# Substitutions in a nanobody designed against bacterial heat shock protein 15

A site assembled from loops, strands and a helix presents a binder with two chemical demands. Its aliphatic side chains invite close nonpolar packing, while its polar side chains and exposed backbone need hydrogen-bond partners if they are to give up their water. Such a site is examined here on bacterial heat shock protein 15, with a nanobody (VHH) as the binder. All structures and outcomes are computed, with no affinity measurements to support them.

Target sequence: MSTSEITDDNETRIDKWLWAARFFKTRSLAAAAVKGGKVRVNGDRAKPSRLVKILDQLYIKRGDFSFDISIIAIAEKRVSARQAKLLYTETDKSIRQREKLTETIRIERKAAAQYGGRPDKQGRRNLMKLQGKV

Starting nanobody: QVQLVESGGGLVQVGGSLRLSCVVSGSISRVYTMGWYRQAPGKRREMVADIFGNGFIRYAGSVKGRFTISRDNAKKTSYLQMNNVKPEDTGVYYCRLISEGLYWGQGTQVTVSS

Predicted starting complex, target first:
Amino acid sequence: MSTSEITDDNETRIDKWLWAARFFKTRSLAAAAVKGGKVRVNGDRAKPSRLVKILDQLYIKRGDFSFDISIIAIAEKRVSARQAKLLYTETDKSIRQREKLTETIRIERKAAAQYGGRPDKQGRRNLMKLQGKV
Amino acid sequence: QVQLVESGGGLVQVGGSLRLSCVVSGSISRVYTMGWYRQAPGKRREMVADIFGNGFIRYAGSVKGRFTISRDNAKKTSYLQMNNVKPEDTGVYYCRLISEGLYWGQGTQVTVSS
Repeated sequence: MSTSEITDDNETRIDKWLWAARFFKTRSLAAAAVKGGKVRVNGDRAKPSRLVKILDQLYIKRGDFSFDISIIAIAEKRVSARQAKLLYTETDKSIRQREKLTETIRIERKAAAQYGGRPDKQGRRNLMKLQGKV
Repeated sequence: QVQLVESGGGLVQVGGSLRLSCVVSGSISRVYTMGWYRQAPGKRREMVADIFGNGFIRYAGSVKGRFTISRDNAKKTSYLQMNNVKPEDTGVYYCRLISEGLYWGQGTQVTVSS
């Protein structure tokens, strides 16, 4: 991080920032997620080339999980997992929703192990309804 | 409302030391980052050092090992200790605060002379 060029108007493409902040493994995956409507910037859909800056609000859907964050630093290169969390701040609501989902998945796995299998397709749909996901 | 006031700039000889201070006045509820940026004539403003709310610190490569950022949360103050200064350290130094918004100070001139 310390070797990155940083300026007063520091902005970068959203696909690059998402990759740098480790929301997606590759820049191509980040760009595809943006094109696919998995990422919103200040409430709006964006192109992968959309420039983002400090205090922009991002909503990011990654699989079943979502993140509601504010950008607090710009990075030009992919950083470590520890450093990535310094690039943004996440709302308490976003964190709590993700923690609830993680606990629900843990309970589902425990129940599946107890009853000798994974829930059938109907069971998964019912569990998702209880989680408020869709 | 929220204001950042830098002090401690001035003339310093090559190899010397200078300490910059930035005091935050006004009400803020949360500090995400305090930092120091600088701008030399004809150049873009560049990051010198940032200190994050959890205490993590980053430096520009050009100042690492020579400059030290610190803060005093009780006084709402950030410090930049500049040691072993070089002519390329000349410029206007700006304090930056990220909290509910992005705030800049007015800048303080640092001039390194031989």

Residues are numbered sequentially along each chain, rather than by an antibody convention. Every substitution is in the nanobody, and each variant is compared with the baseline, the best design up to that point. The first baseline is the starting nanobody, which has no reliably predicted binding mode.

## 1. F52Y+F56V

F52Y+F56V scores below the starting baseline. In CDR2, one phenylalanine gains a hydroxyl and the other gives way to a small branched side chain. Neither design docks reliably, so contacts cannot explain the difference.

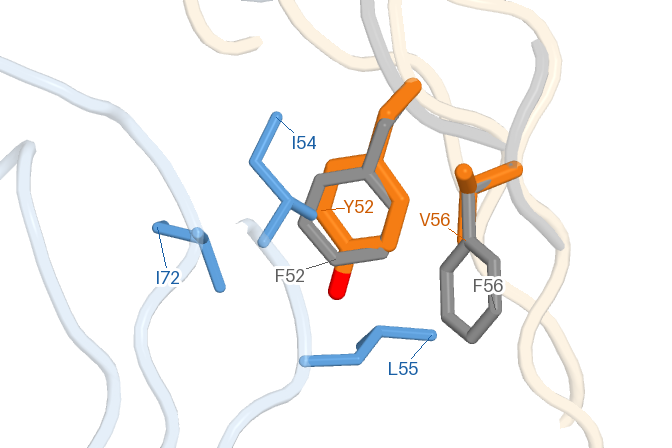
F52Y+F56V near target I54, L55 and I72, with the old binder laid onto the new pose, old side chains in gray, new ones in orange and target residues in blue. These views use one predicted model apiece and draw its polar contacts as dashes; the text follows the consensus of the predictions, so the two can differ.

## 2. F52V+F56R

The variant F52V+F56R also scores below the baseline. It removes both CDR2 rings and introduces a positive charge, and its placement on the target remains uncertain.

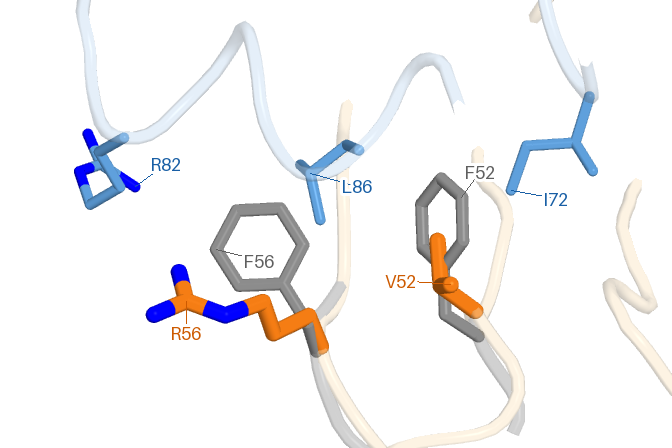
F52V+F56R near target I72, R82 and L86, with the old binder laid onto the new pose.

## 3. F56R+R58W

With F56R+R58W, the design scores below the baseline. The aromatic and cationic positions of this CDR2 pair effectively trade places, but no dependable interface emerges.

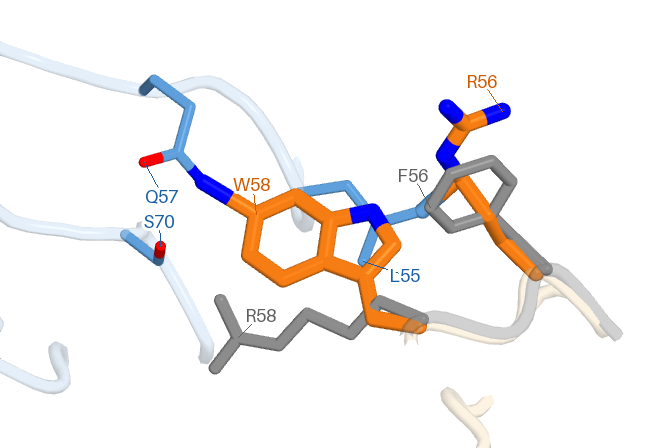
F56R+R58W near target L55, Q57 and S70, with the old binder laid onto the new pose.

## 4. E100S+G101D

E100S+G101D scores below the baseline. It moves a negative charge one position along CDR3 and removes a flexible glycine. The binding mode is still unresolved, leaving the cause open.

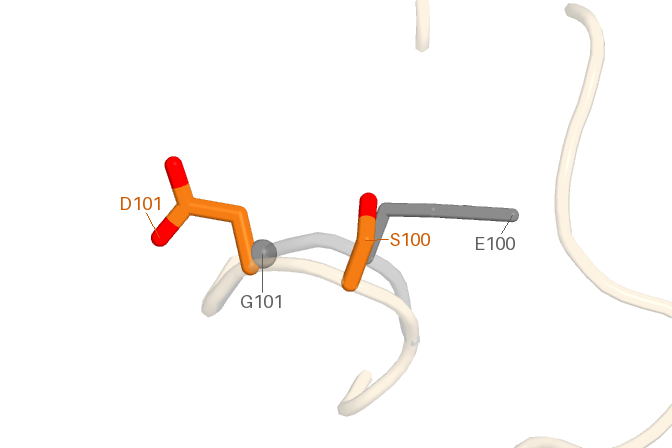
E100S+G101D with the old binder laid onto the new pose and no target residue close enough to draw.

## 5. T33L+I57T

T33L+I57T scores far above the starting design and becomes the baseline. A credible pose now appears, in which L33 of CDR1 grazes target I72 and A73, while T57 of CDR2 has no persistent contact with the target.

Leucine plausibly suits these nonpolar neighbours better than threonine, and position 57 may be better off polar. Such light contact hardly accounts for so large a gain, however, and the two substitutions cannot be separated.

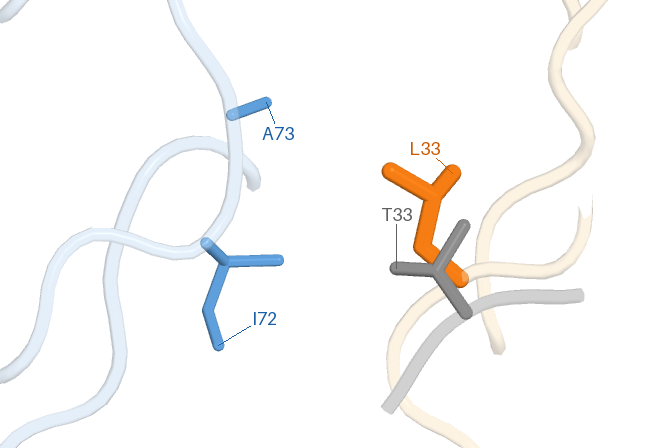
T33L beside target I72 and A73.

## 6. I98V+E100N

Adding I98V+E100N in CDR3 gives a design that scores above the baseline, and both substitutions are carried forward. V98 rests against target I54 and I72, as the larger isoleucine did. E100 brushed target L55, whereas N100 makes no lasting contact. Elsewhere, the nanobody's framework residue Y37 gains packing against target N10.

Shedding a methyl group may let the nanobody seat more closely, or removing a charge beside a leucine may help; either could contribute.

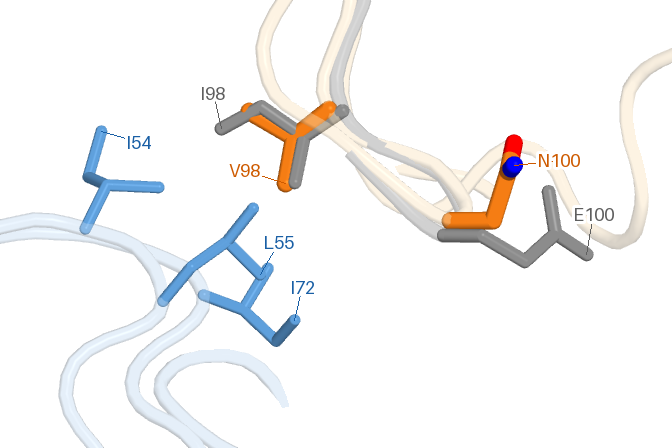
I98V+E100N with target I54, L55 and I72.

## 7. F52S+L102N

F52S+L102N scores far below the baseline. There, F52 of CDR2 lies against target A73 and L86, and L102 of CDR3 lightly meets target I54 and L55. With polar residues at both positions, the pose is no longer reliable, probably because serine and asparagine cover these nonpolar surfaces poorly.

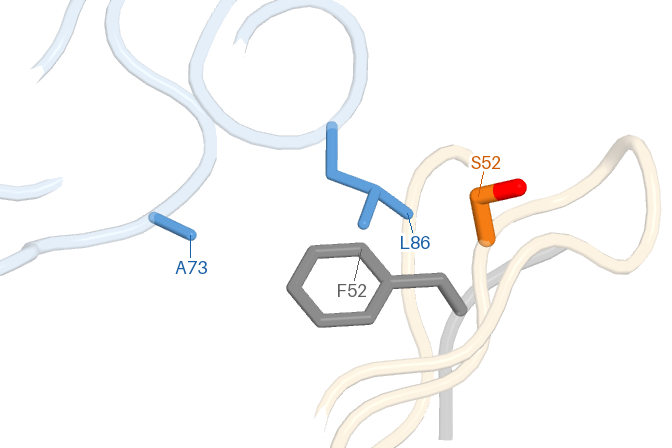
F52S with target A73 and L86.

## 8. F52V+S99Y

The pair F52V+S99Y scores far below the baseline. V52 keeps target L86 but loses A73. In CDR3, S99 only skimmed target L55, while Y99 forms a backbone hydrogen bond with target T89.

The nanobody shifts, however: its Y32 leaves target T89, and its Y37 loses both packing and a hydrogen bond with target N10. The new bond apparently does not repay these losses.

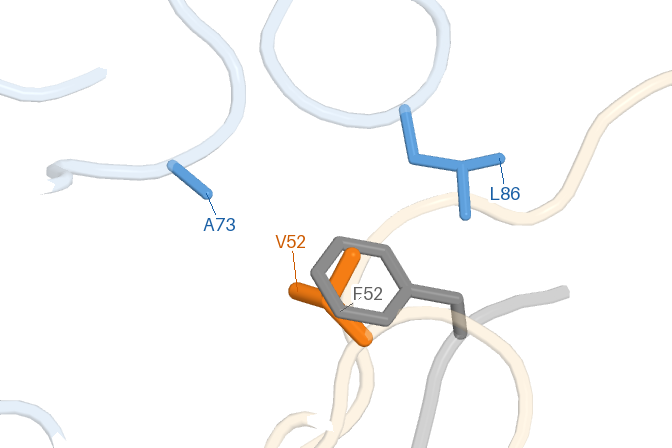
F52V with target A73 and L86.

## 9. V98L+G101A

For V98L+G101A, the result is a score far below the baseline. L98 retains valine's contacts with target I54 and I72 and extends to L55, while A101, like glycine, just reaches L55.

The contacts do not explain the drop. Leucine may crowd the site, or alanine may restrict a CDR3 conformation that glycine allows.

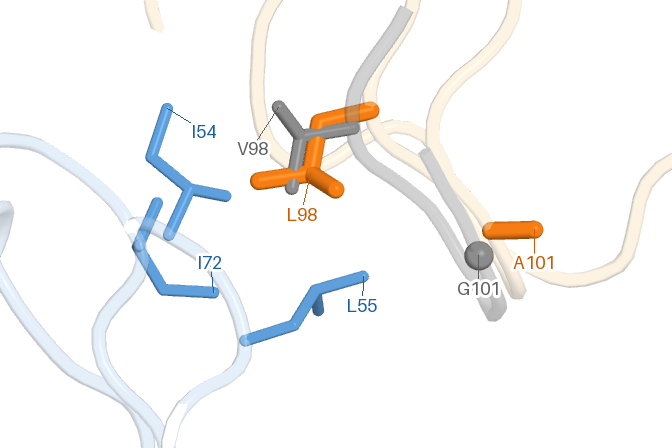
V98L+G101A with target I54, L55 and I72.

## 10. T57K+V98I

T57K+V98I scores below the baseline. Position 57 still has no stable target partner, and the restored I98 meets target I54 and I72 just as valine does. A preference for valine is possible, but the added lysine charge could equally be responsible.

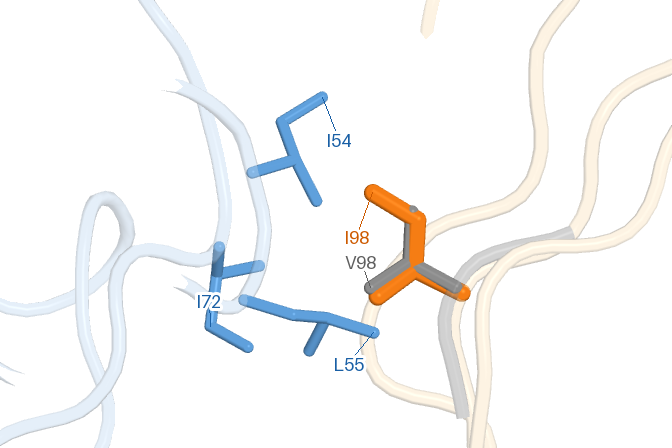
V98I with target I54, L55 and I72.

## 11. R58L+G101V

Introducing R58L+G101V yields a variant that scores below the baseline. R58 of CDR2 hydrogen-bonds to the backbone of target I74; leucine, with no side-chain donor, only brushes that residue. V101 keeps glycine's marginal contact with target L55, and the nanobody's N54 loses its packing against target L86.

The lost bond may have helped hold CDR2 in place. Even a nonpolar target residue can call for a polar partner when its backbone is exposed.

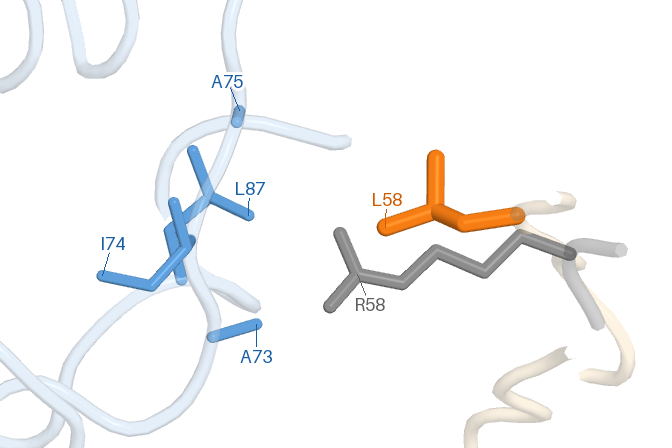
R58L with target A73, I74, A75 and L87.

## 12. V98I+G101D

V98I+G101D scores below the baseline. The contacts are unchanged, with position 98 on target I54 and I72 and position 101 at the edge of L55, so they offer no explanation. Both substitutions have appeared in lower-scoring variants before, but never alone.

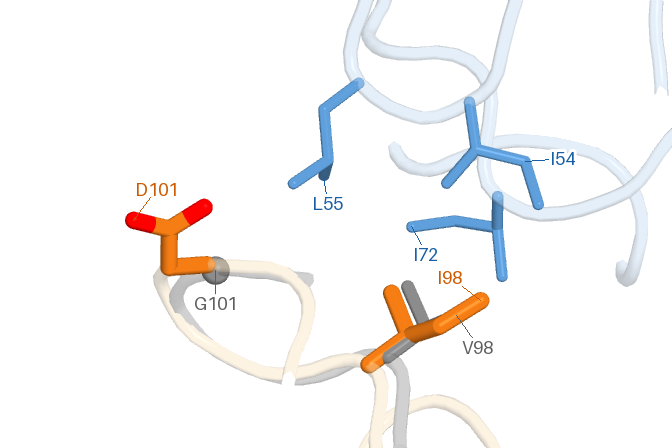
V98I+G101D with target I54, L55 and I72.

## 13. N54L+R96S

Combining N54L+R96S leaves the design scoring far below the baseline. In the baseline, the nanobody's N54 in CDR2 sits against target L86, and R96 of CDR3 hydrogen-bonds to target N10. The variant has no trustworthy pose.

Leucine might seem a natural partner for L86, but asparagine, flanked by glycines, may support the CDR2 turn. Serine also lacks arginine's reach and charge.

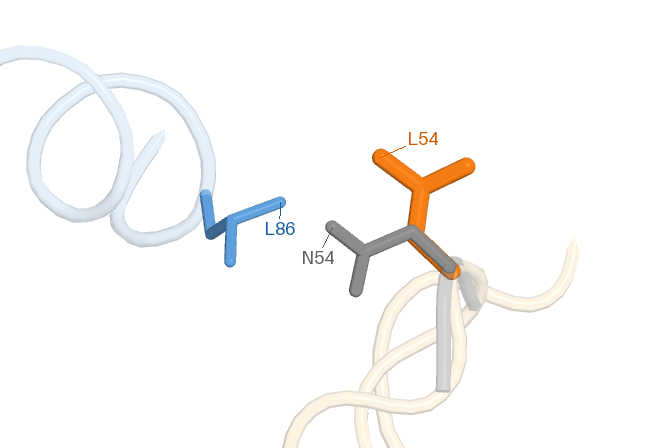
N54L near target L86, with the variant laid onto the earlier design's pose.

## 14. M34T+R96K

M34T+R96K scores above the baseline and replaces it. Position 34 in CDR1 makes no sustained target contact as either methionine or threonine. K96 gives up arginine's hydrogen bond to target N10 and lightly touches target I54 instead.

That bond is therefore dispensable in this context. The contacts leave the gain unexplained: lysine may fit better while preserving the charge, or T34 may act indirectly through the shape of CDR1.

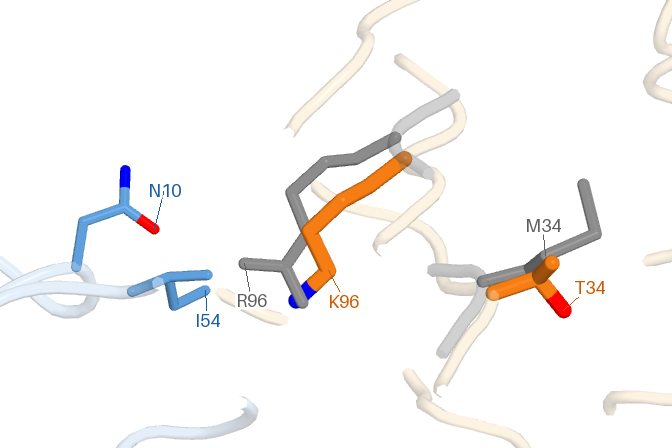
M34T+R96K with target N10 and I54.

## 15. F52V+L102F

The design carrying F52V+L102F scores far below the baseline. The baseline sets F52 against target A73 and L86 and L102 against target I54, while the variant cannot be placed with confidence. Both positions remain hydrophobic, which suggests that shape matters: valine may be too short, phenylalanine too bulky, or both.

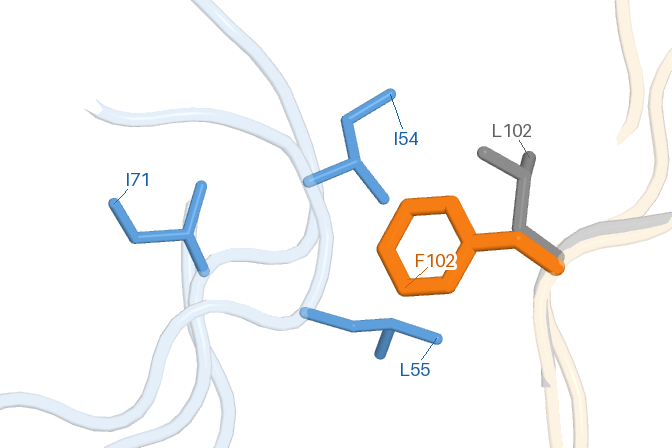
L102F near target I54, L55 and I71, with the variant laid onto the earlier design's pose.

## 16. L33I+G101P

L33I+G101P scores far below the baseline. I33 packs more fully against target I72 and A73 than leucine does, and P101 retains the faint contact with target L55.

The cost is not visible in these contacts. Proline may distort CDR3, consistent with the decline of every variant lacking G101, although isoleucine's branching near the backbone could also strain CDR1.

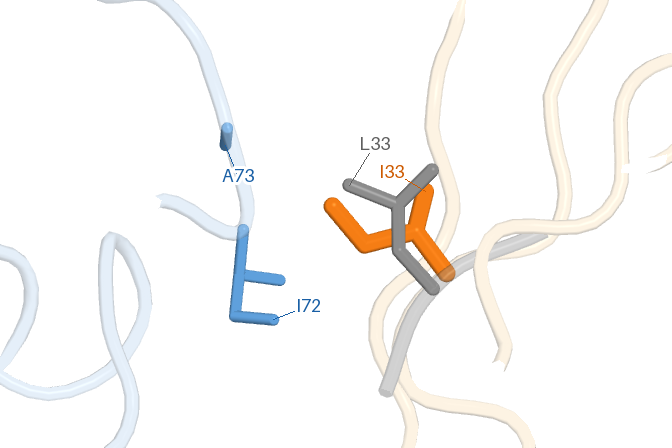
L33I beside target I72 and A73.

## 17. F56Y+K96I

With F56Y+K96I, the nanobody scores far below the baseline. F56 had rested on target Q83 and L86 in the helix, and K96 had grazed target I54; the variant loses its well-defined pose.

The tyrosine hydroxyl may be hard to accommodate. Alternatively, position 96 may need a long cationic side chain, since the serine variant also lost its pose.

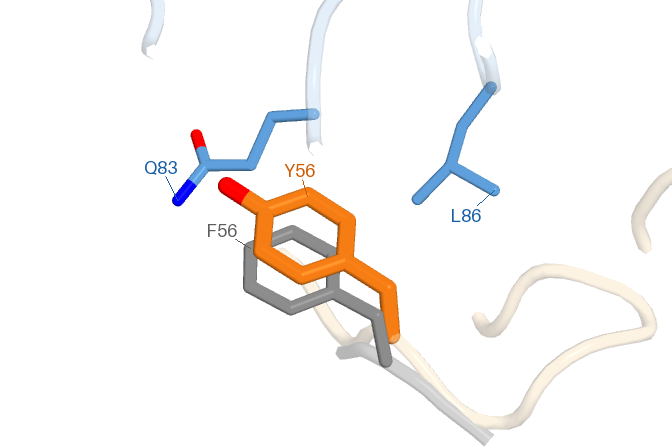
F56Y near target Q83 and L86, with the variant laid onto the earlier design's pose.

## 18. Y32F+F52L

Y32F+F52L scores far below the baseline. In CDR1, F32 preserves tyrosine's packing against target I72 and T89. L52, like valine earlier, holds target L86 but loses A73. A phenyl ring seems better able to span the two, although removal of the Y32 hydroxyl may also matter.

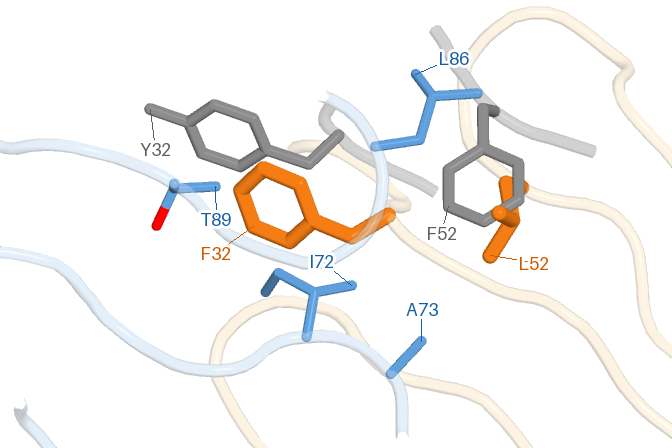
Y32F+F52L with target I72, A73, L86 and T89.

## The resulting design

The best design is variant 14, which carries T33L+M34T+I57T+R96K+I98V+E100N. It scores far above the start and has a confidently predicted interface.

Final nanobody: QVQLVESGGGLVQVGGSLRLSCVVSGSISRVYLTGWYRQAPGKRREMVADIFGNGFTRYAGSVKGRFTISRDNAKKTSYLQMNNVKPEDTGVYYCKLVSNGLYWGQGTQVTVSS

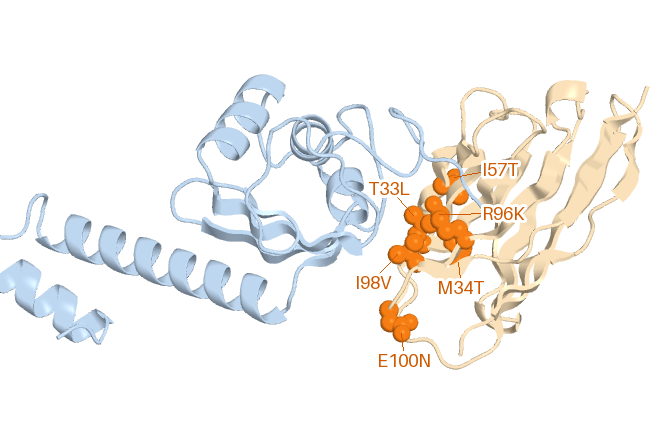
The whole final complex, with the target in pale blue, the nanobody in pale orange and side chains that differ from the start as orange spheres.

## What the target asks of a binder

The predictions favor closely fitted nonpolar packing. Phenylalanine at nanobody position 52 spans target A73 and L86, with F56 on target Q83 and L86 and the nanobody's N54 also against L86. Nanobody Y32 covers target I72 and T89, and L33 borders I72 and A73. In CDR3, a compact valine at 98 meets target I54 and I72, and leucine at 102 adds to the packing on I54.

Polar contacts complete the modelled interface. Nanobody R58 bonds to the backbone of target I74. From the framework, Y37 packs against and bonds to target N10, R44 bonds to the backbone of target T7, and M47 forms a backbone hydrogen bond with target D9. Framework E46 lies close to the like-charged D9, a possible liability that no variant tests.

The predictions also favor a long cationic residue at nanobody position 96 and glycine at 101, with the polar T34, T57 and N100 retained outside direct contact. They argue against replacing F52 or F56, enlarging V98, removing the R58 donor, or making L102 polar or aromatic. Extra contact alone is a poor guide to predicted binding, and because every substitution is tested in a pair, each single-position preference remains an inference.